Researcher: The target is the iron-only hydrogenase system regulator from Carpediemonas membranifera.

Target sequence: MLSVFARNFVTDSSGSVKNVIYGLQVFGRQQHAVDVQKALTEHGCAIGTRLGLHHTDERYCAPHGLILCQMTGEANAVNNFEKDIAKINGVQLQKMEFTL

Starting minibinder: GSYKLIITPFINKKGDNVLALEDNKKRYRILIFRADPDKEAELLEFKTKKERDDKIKELEKEGYKKSKETVFIFN

Here is the predicted structure of the unmutated complex.
């Protein structure tokens, strides 16, 4: 029986289990939002949790945003997500990986 | 639960994003995204919490502030 506390983790072919989070910083959000949202939707089965971070003070709204995606499932599907995001203009991508 | 990752976000006036990362396996990191699309993200790793926290204090003196009192916990 698998543990009920196993959640959004990535398992590779060797059986290693990792917490994999991508940071996506999106510049020119209005210009690139369609491509980013399309990619997130296409890869929805590989994304367990997504969280938006956007700096806003009372009179200023930053022109870029940061999305955190906690990945889930097979490493191959996660690699396909990374490849597709890497093709999108105006997105900085960084993987944060923690082996369990 | 058995695993926990805590992420604490900071931002400066230029819009640079800093994420302080720490898990319950004592891995301490800082991720820096610059508000400049031509600059790559930086992922810094530290052996100890003190070294990571000292870097955070250094960044805070340079104008980075927590964007809010929220930490994000990933299980």

Modeller: All the structures and binding outcomes here come from computation, and none from measurement.

Researcher: What does L21F/R29Q do to the binder?

Modeller: It is predicted to bind better and becomes the parent sequence. On strand 2, F21 meets target M96 and F98 as leucine did, and its ring may fill that greasy patch more fully. On strand 3, Q29 still lies against target F98 but loses arginine's hydrogen bond to the target's E97 backbone. Either change could be responsible.

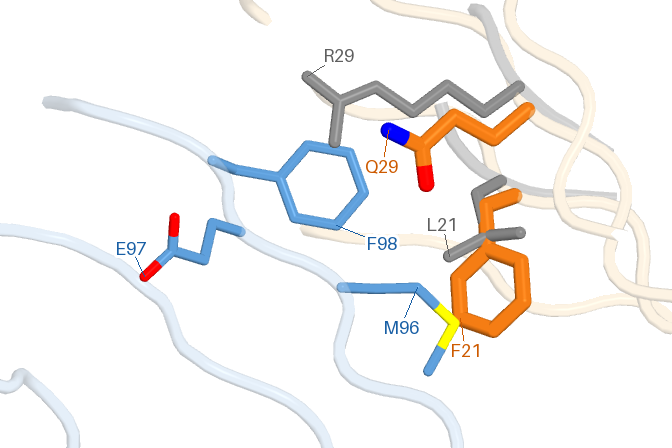
L21F/R29Q beside target M96, E97 and F98, with old side chains gray, new ones orange and target residues blue. In every panel, a dashed line is a polar contact in that particular model; the text goes by what most predictions agree on, which may be fewer bonds.

Researcher: And I7A/F72H?

Modeller: That candidate is expected to be a much weaker binder. Shortening I7 on strand 1 removes its contact with target L68, while position 72 on strand 5 goes from grazing target L51 to resting on target S3. Both changes reduce hydrophobic surface, a plausible cost.

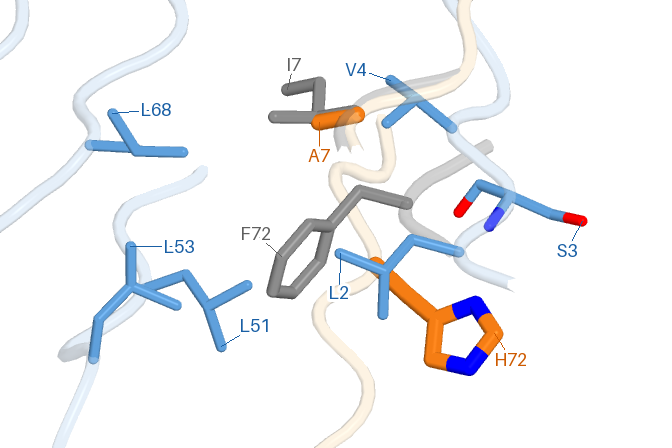
I7A/F72H near target S3, L51 and L68.

Researcher: How does I11H/F33H fare?

Modeller: It is far inferior by the score. On strand 1, H11 keeps target H55 but loses Y60. On strand 3, F33 spans target G23, Q25, L66, Q92 and Q94, whereas the smaller, more polar histidine gives up G23 and Q94.

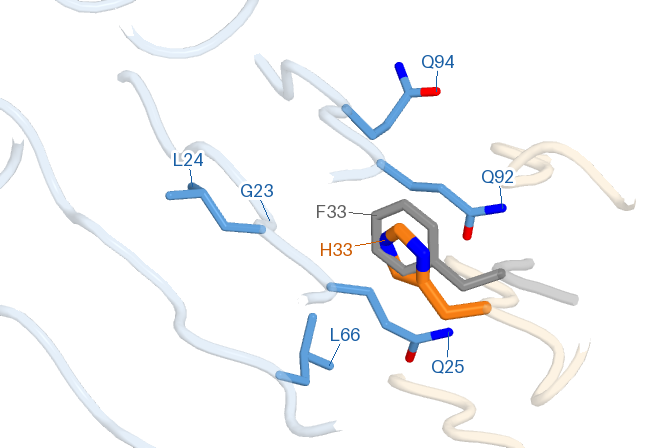
F33H among target G23, Q25, L66, Q92 and Q94.

Researcher: What about F21K/P37W?

Modeller: It is predicted to bind much worse, with no reliable placement on the target. Lysine would bring a charge to the target's M96 and F98 patch, and tryptophan replaces a compact loop proline that leans on target F27. Either might be disruptive.

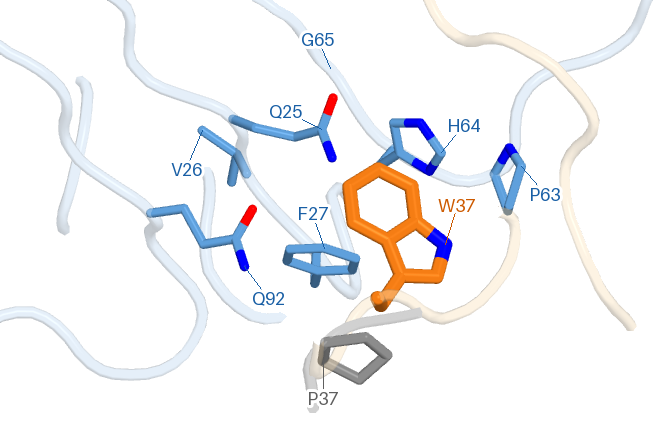
P37W overlaid on the parent's pose, near target Q25 and F27.

Researcher: What happens with K25E/F74L?

Modeller: A much weaker binder is expected, again without a trustworthy pose. In the parent, loop residue K25 only brushes target T99 and L100, and F74 on strand 5 only brushes target F5. Such light contacts don't explain the drop.

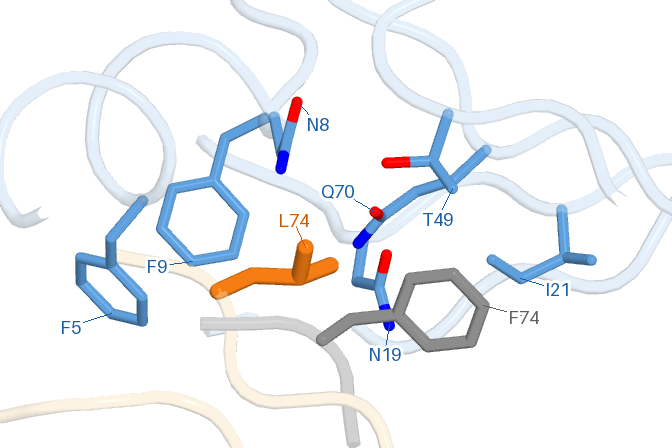
F74L overlaid on the parent's pose, near target F5, I21 and Q70.

Researcher: And D23M/A41N?

Modeller: It is inferior by the score. M23 on strand 2 and N41 in a loop turn marginal contacts into packing on target F98 and a hydrogen bond to target Q94, respectively. But binder R27 loses its bond to the target's T99 backbone, which may offset those additions.

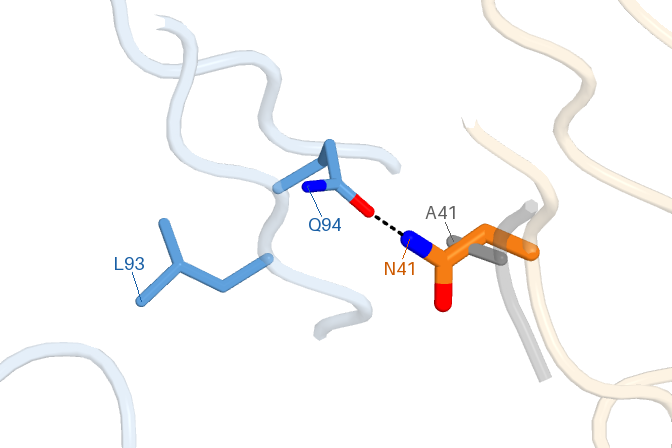
A41N beside target L93 and Q94.

Researcher: Suppose the changes are I11L/F74L.

Modeller: The candidate is predicted to bind about as well, so the parent stays. L11 preserves isoleucine's contacts with target H55 and Y60, and L74 settles against target Q70. Leucine is therefore tolerable at 74, at least in this pairing.

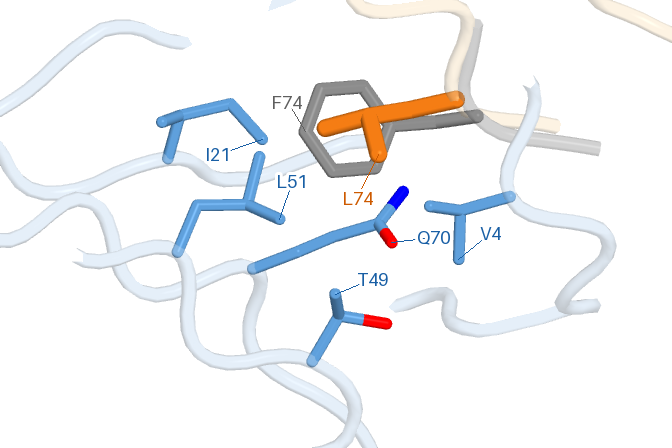
F74L near target I21, T49 and Q70.

Researcher: What does R34K/E40Y give?

Modeller: It is far inferior by the score. Both are loop positions. K34 retains the backbone-mediated bond to target Q25 and adds one to Q92, while Y40 loses glutamate's faint touch on target Q92. Binder F33 also slips off target Q94, though these shifts hardly account for so large a fall.

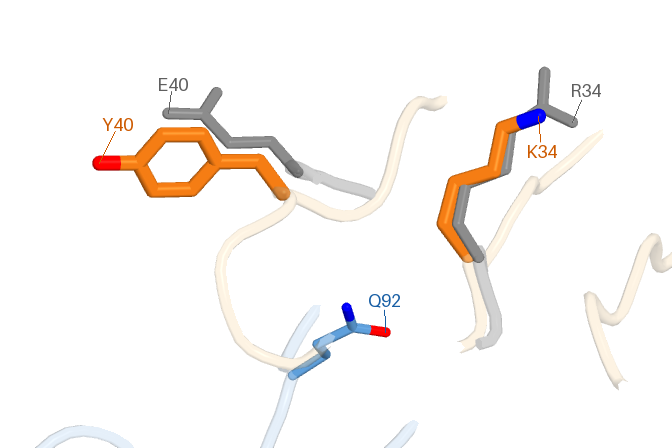
R34K/E40Y around target Q92.

Researcher: How about N17F/K25R?

Modeller: It is expected to be a weaker binder. N17 on strand 2 hydrogen-bonds to target Q25 and H55 while touching L66. Phenylalanine packs against target L53 and L66 but cannot make those bonds, which suggests this spot prefers a polar group. R25 stays peripheral, like the lysine.

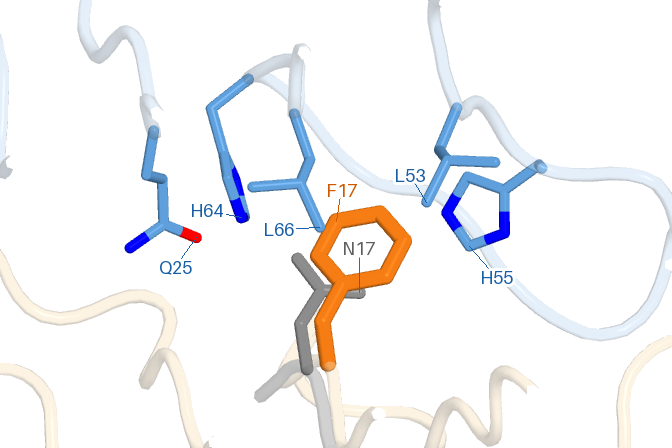
N17F among target Q25, L53, H55 and L66.

Researcher: And Y3E/L19A?

Modeller: That is predicted to bind far worse. On strand 1, Y3 covers target F9, N19 and L100, and glutamate keeps only L100. On strand 2, L19 nestles among target L53, L66 and L68, with which alanine makes no lasting contact. Both changes probably uncover hydrophobic surface.

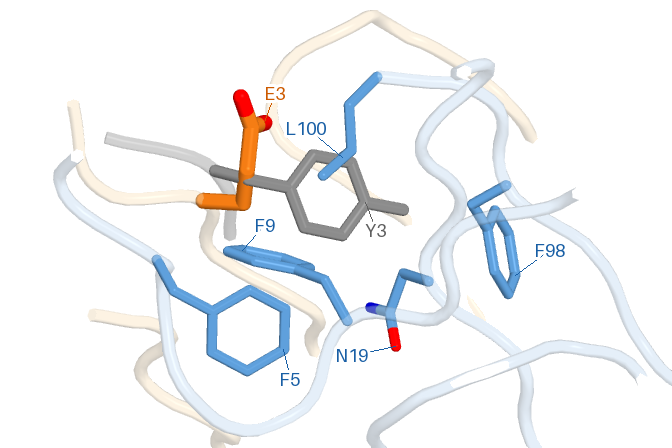
Y3E near target F9, N19 and L100.

Researcher: What comes of S2G/L43V?

Modeller: It is inferior by the score, for reasons the contacts leave unclear. Loop position 2 has no stable hold on the target either way, and V43 on strand 4 meets target Q94 and M96 just as leucine does.

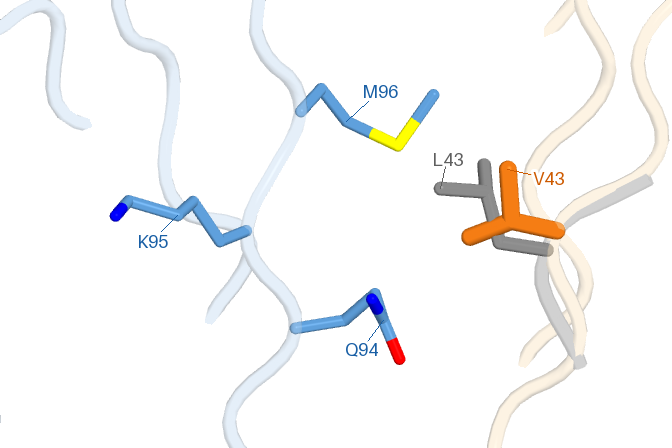
L43V beside target Q94 and M96.

Researcher: How does I11T/F33Y compare?

Modeller: It is expected to be a far weaker binder. T11 loses target Y60, and Y33 gains hydrogen bonds to the target backbone at G23 and Q92 but lets go of Q94. The histidine pair also lost Y60 and Q94, so nonpolar side chains seem to suit these sites, although the two effects can't be separated.

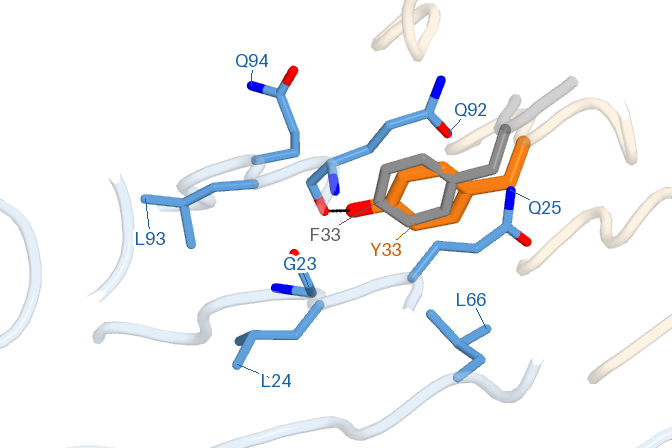
F33Y among target G23, Q25, L66, Q92 and Q94.

Researcher: And N12D/K25E?

Modeller: It is predicted to bind worse. Position 12 on strand 1 loses a glancing contact with target Y60, and position 25 no longer brushes target T99 and L100. Both candidates carrying K25E decline, so added negative charge may be unwelcome, but that change never appears alone.

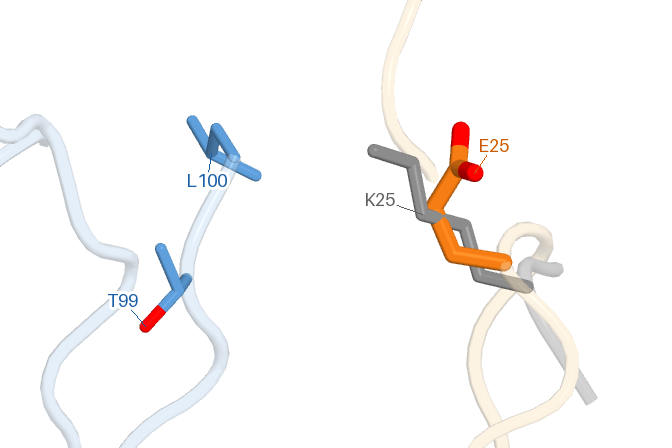
K25E near target T99 and L100.

Researcher: What about L19S/R27K?

Modeller: It is far inferior by the score, and its position on the target is uncertain. Serine, like alanine, is probably too small for the cluster of target L53, L66 and L68. On strand 3, lysine might also disturb arginine's packing on target F98 and its bond to the T99 backbone.

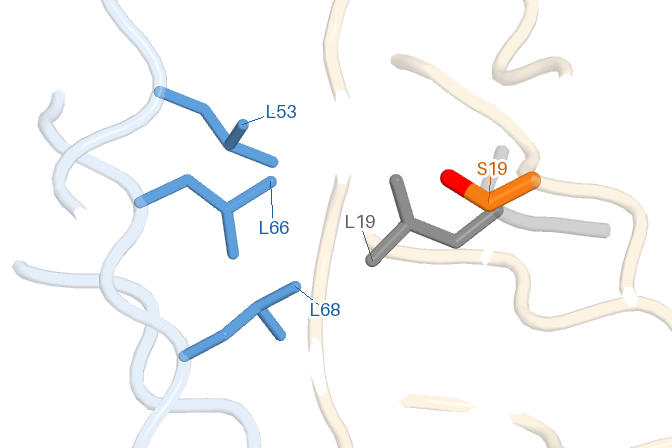
L19S overlaid on the parent's pose, near target L53, L66 and L68.

Researcher: What does R27Q/T70V do?

Modeller: It is expected to be a stronger binder and becomes the parent sequence. Q27 keeps arginine's contacts and also packs against target T99. On strand 5, threonine had no steady partner, but valine, with a methyl in place of the hydroxyl, sits against target L2 and L51. Binder Q29 now bonds to the target's E97 backbone, and binder F72 meets target Q70. The gain may come from either change or both.

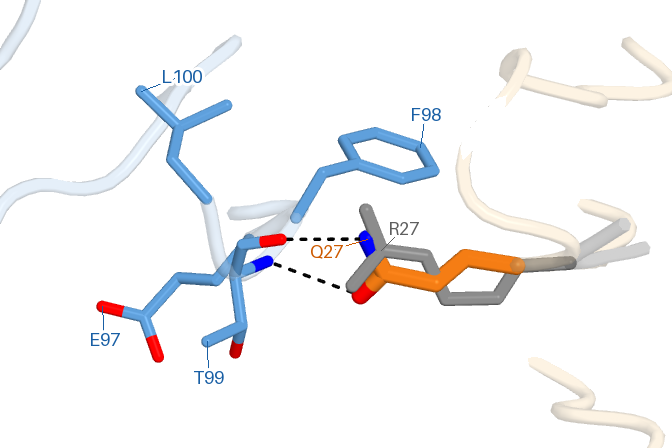
R27Q beside target E97, F98, T99 and L100.

Researcher: And K14I/Q27Y?

Modeller: It is predicted to bind much worse. Loop residue I14 gains only a faint touch on target P63. Y27 stays on target F98 and still bonds to T99, but no longer packs against T99 or engages its backbone. Binder Q29 loses the target's E97 backbone and binder Y3 loses target F9, so the bulky ring may unsettle this edge.

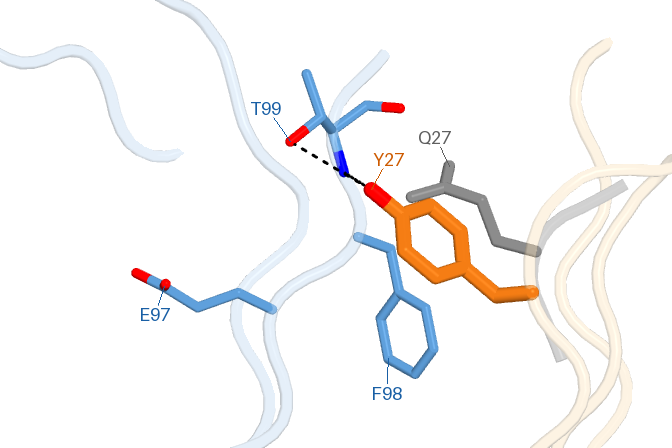
Q27Y beside target E97, F98 and T99.

Researcher: Which design is best overall?

Modeller: The one carrying L21F/R29Q/R27Q/T70V, which is predicted to bind far better than the start and has a confidently modelled interface.

Final sequence: GSYKLIITPFINKKGDNVLAFEDNKKQYQILIFRADPDKEAELLEFKTKKERDDKIKELEKEGYKKSKEVVFIFN

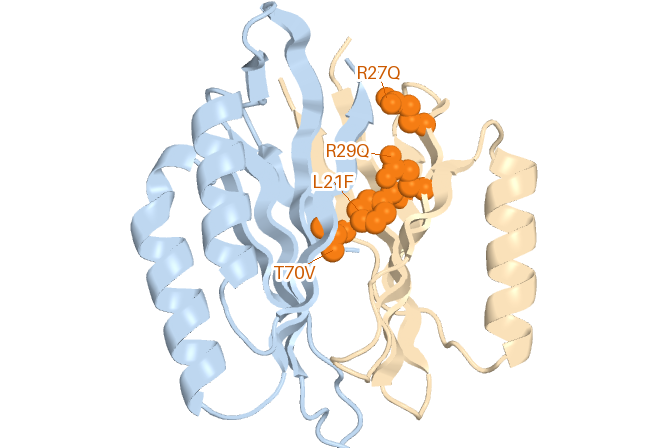
The final complex, with the target pale blue, the binder pale orange and side chains that differ from the start as orange spheres.

Researcher: What does this target want from a binder?

Modeller: The predictions favor broad hydrophobic coverage of its strands, although paired changes make individual credit tentative. Binder I7 and L19 cover the target's leucines around L66 and L68, and binder F21 covers M96 and F98. Binder F33 reaches from target G23 to Q94, binder Y3 rests on target F9, and isoleucine or leucine at 11 meets target H55. Binder V70 packs on target L2 and L51, while binder E69, V71 and I73 pair backbone to backbone with the target strand at L2, V4 and A6.

Polar side chains are favored where they have partners: binder N17 with target Q25, and binder Q27 and Q29 with the target backbone at T99 and E97. The predictions argue against shrinking binder positions 7 or 19, adding polarity or charge at 3, 11, 21 or 33, placing a ring at 17 or 27, and putting glutamate at 25. An extra hydrogen bond is no guarantee of improvement, especially when it displaces an existing contact.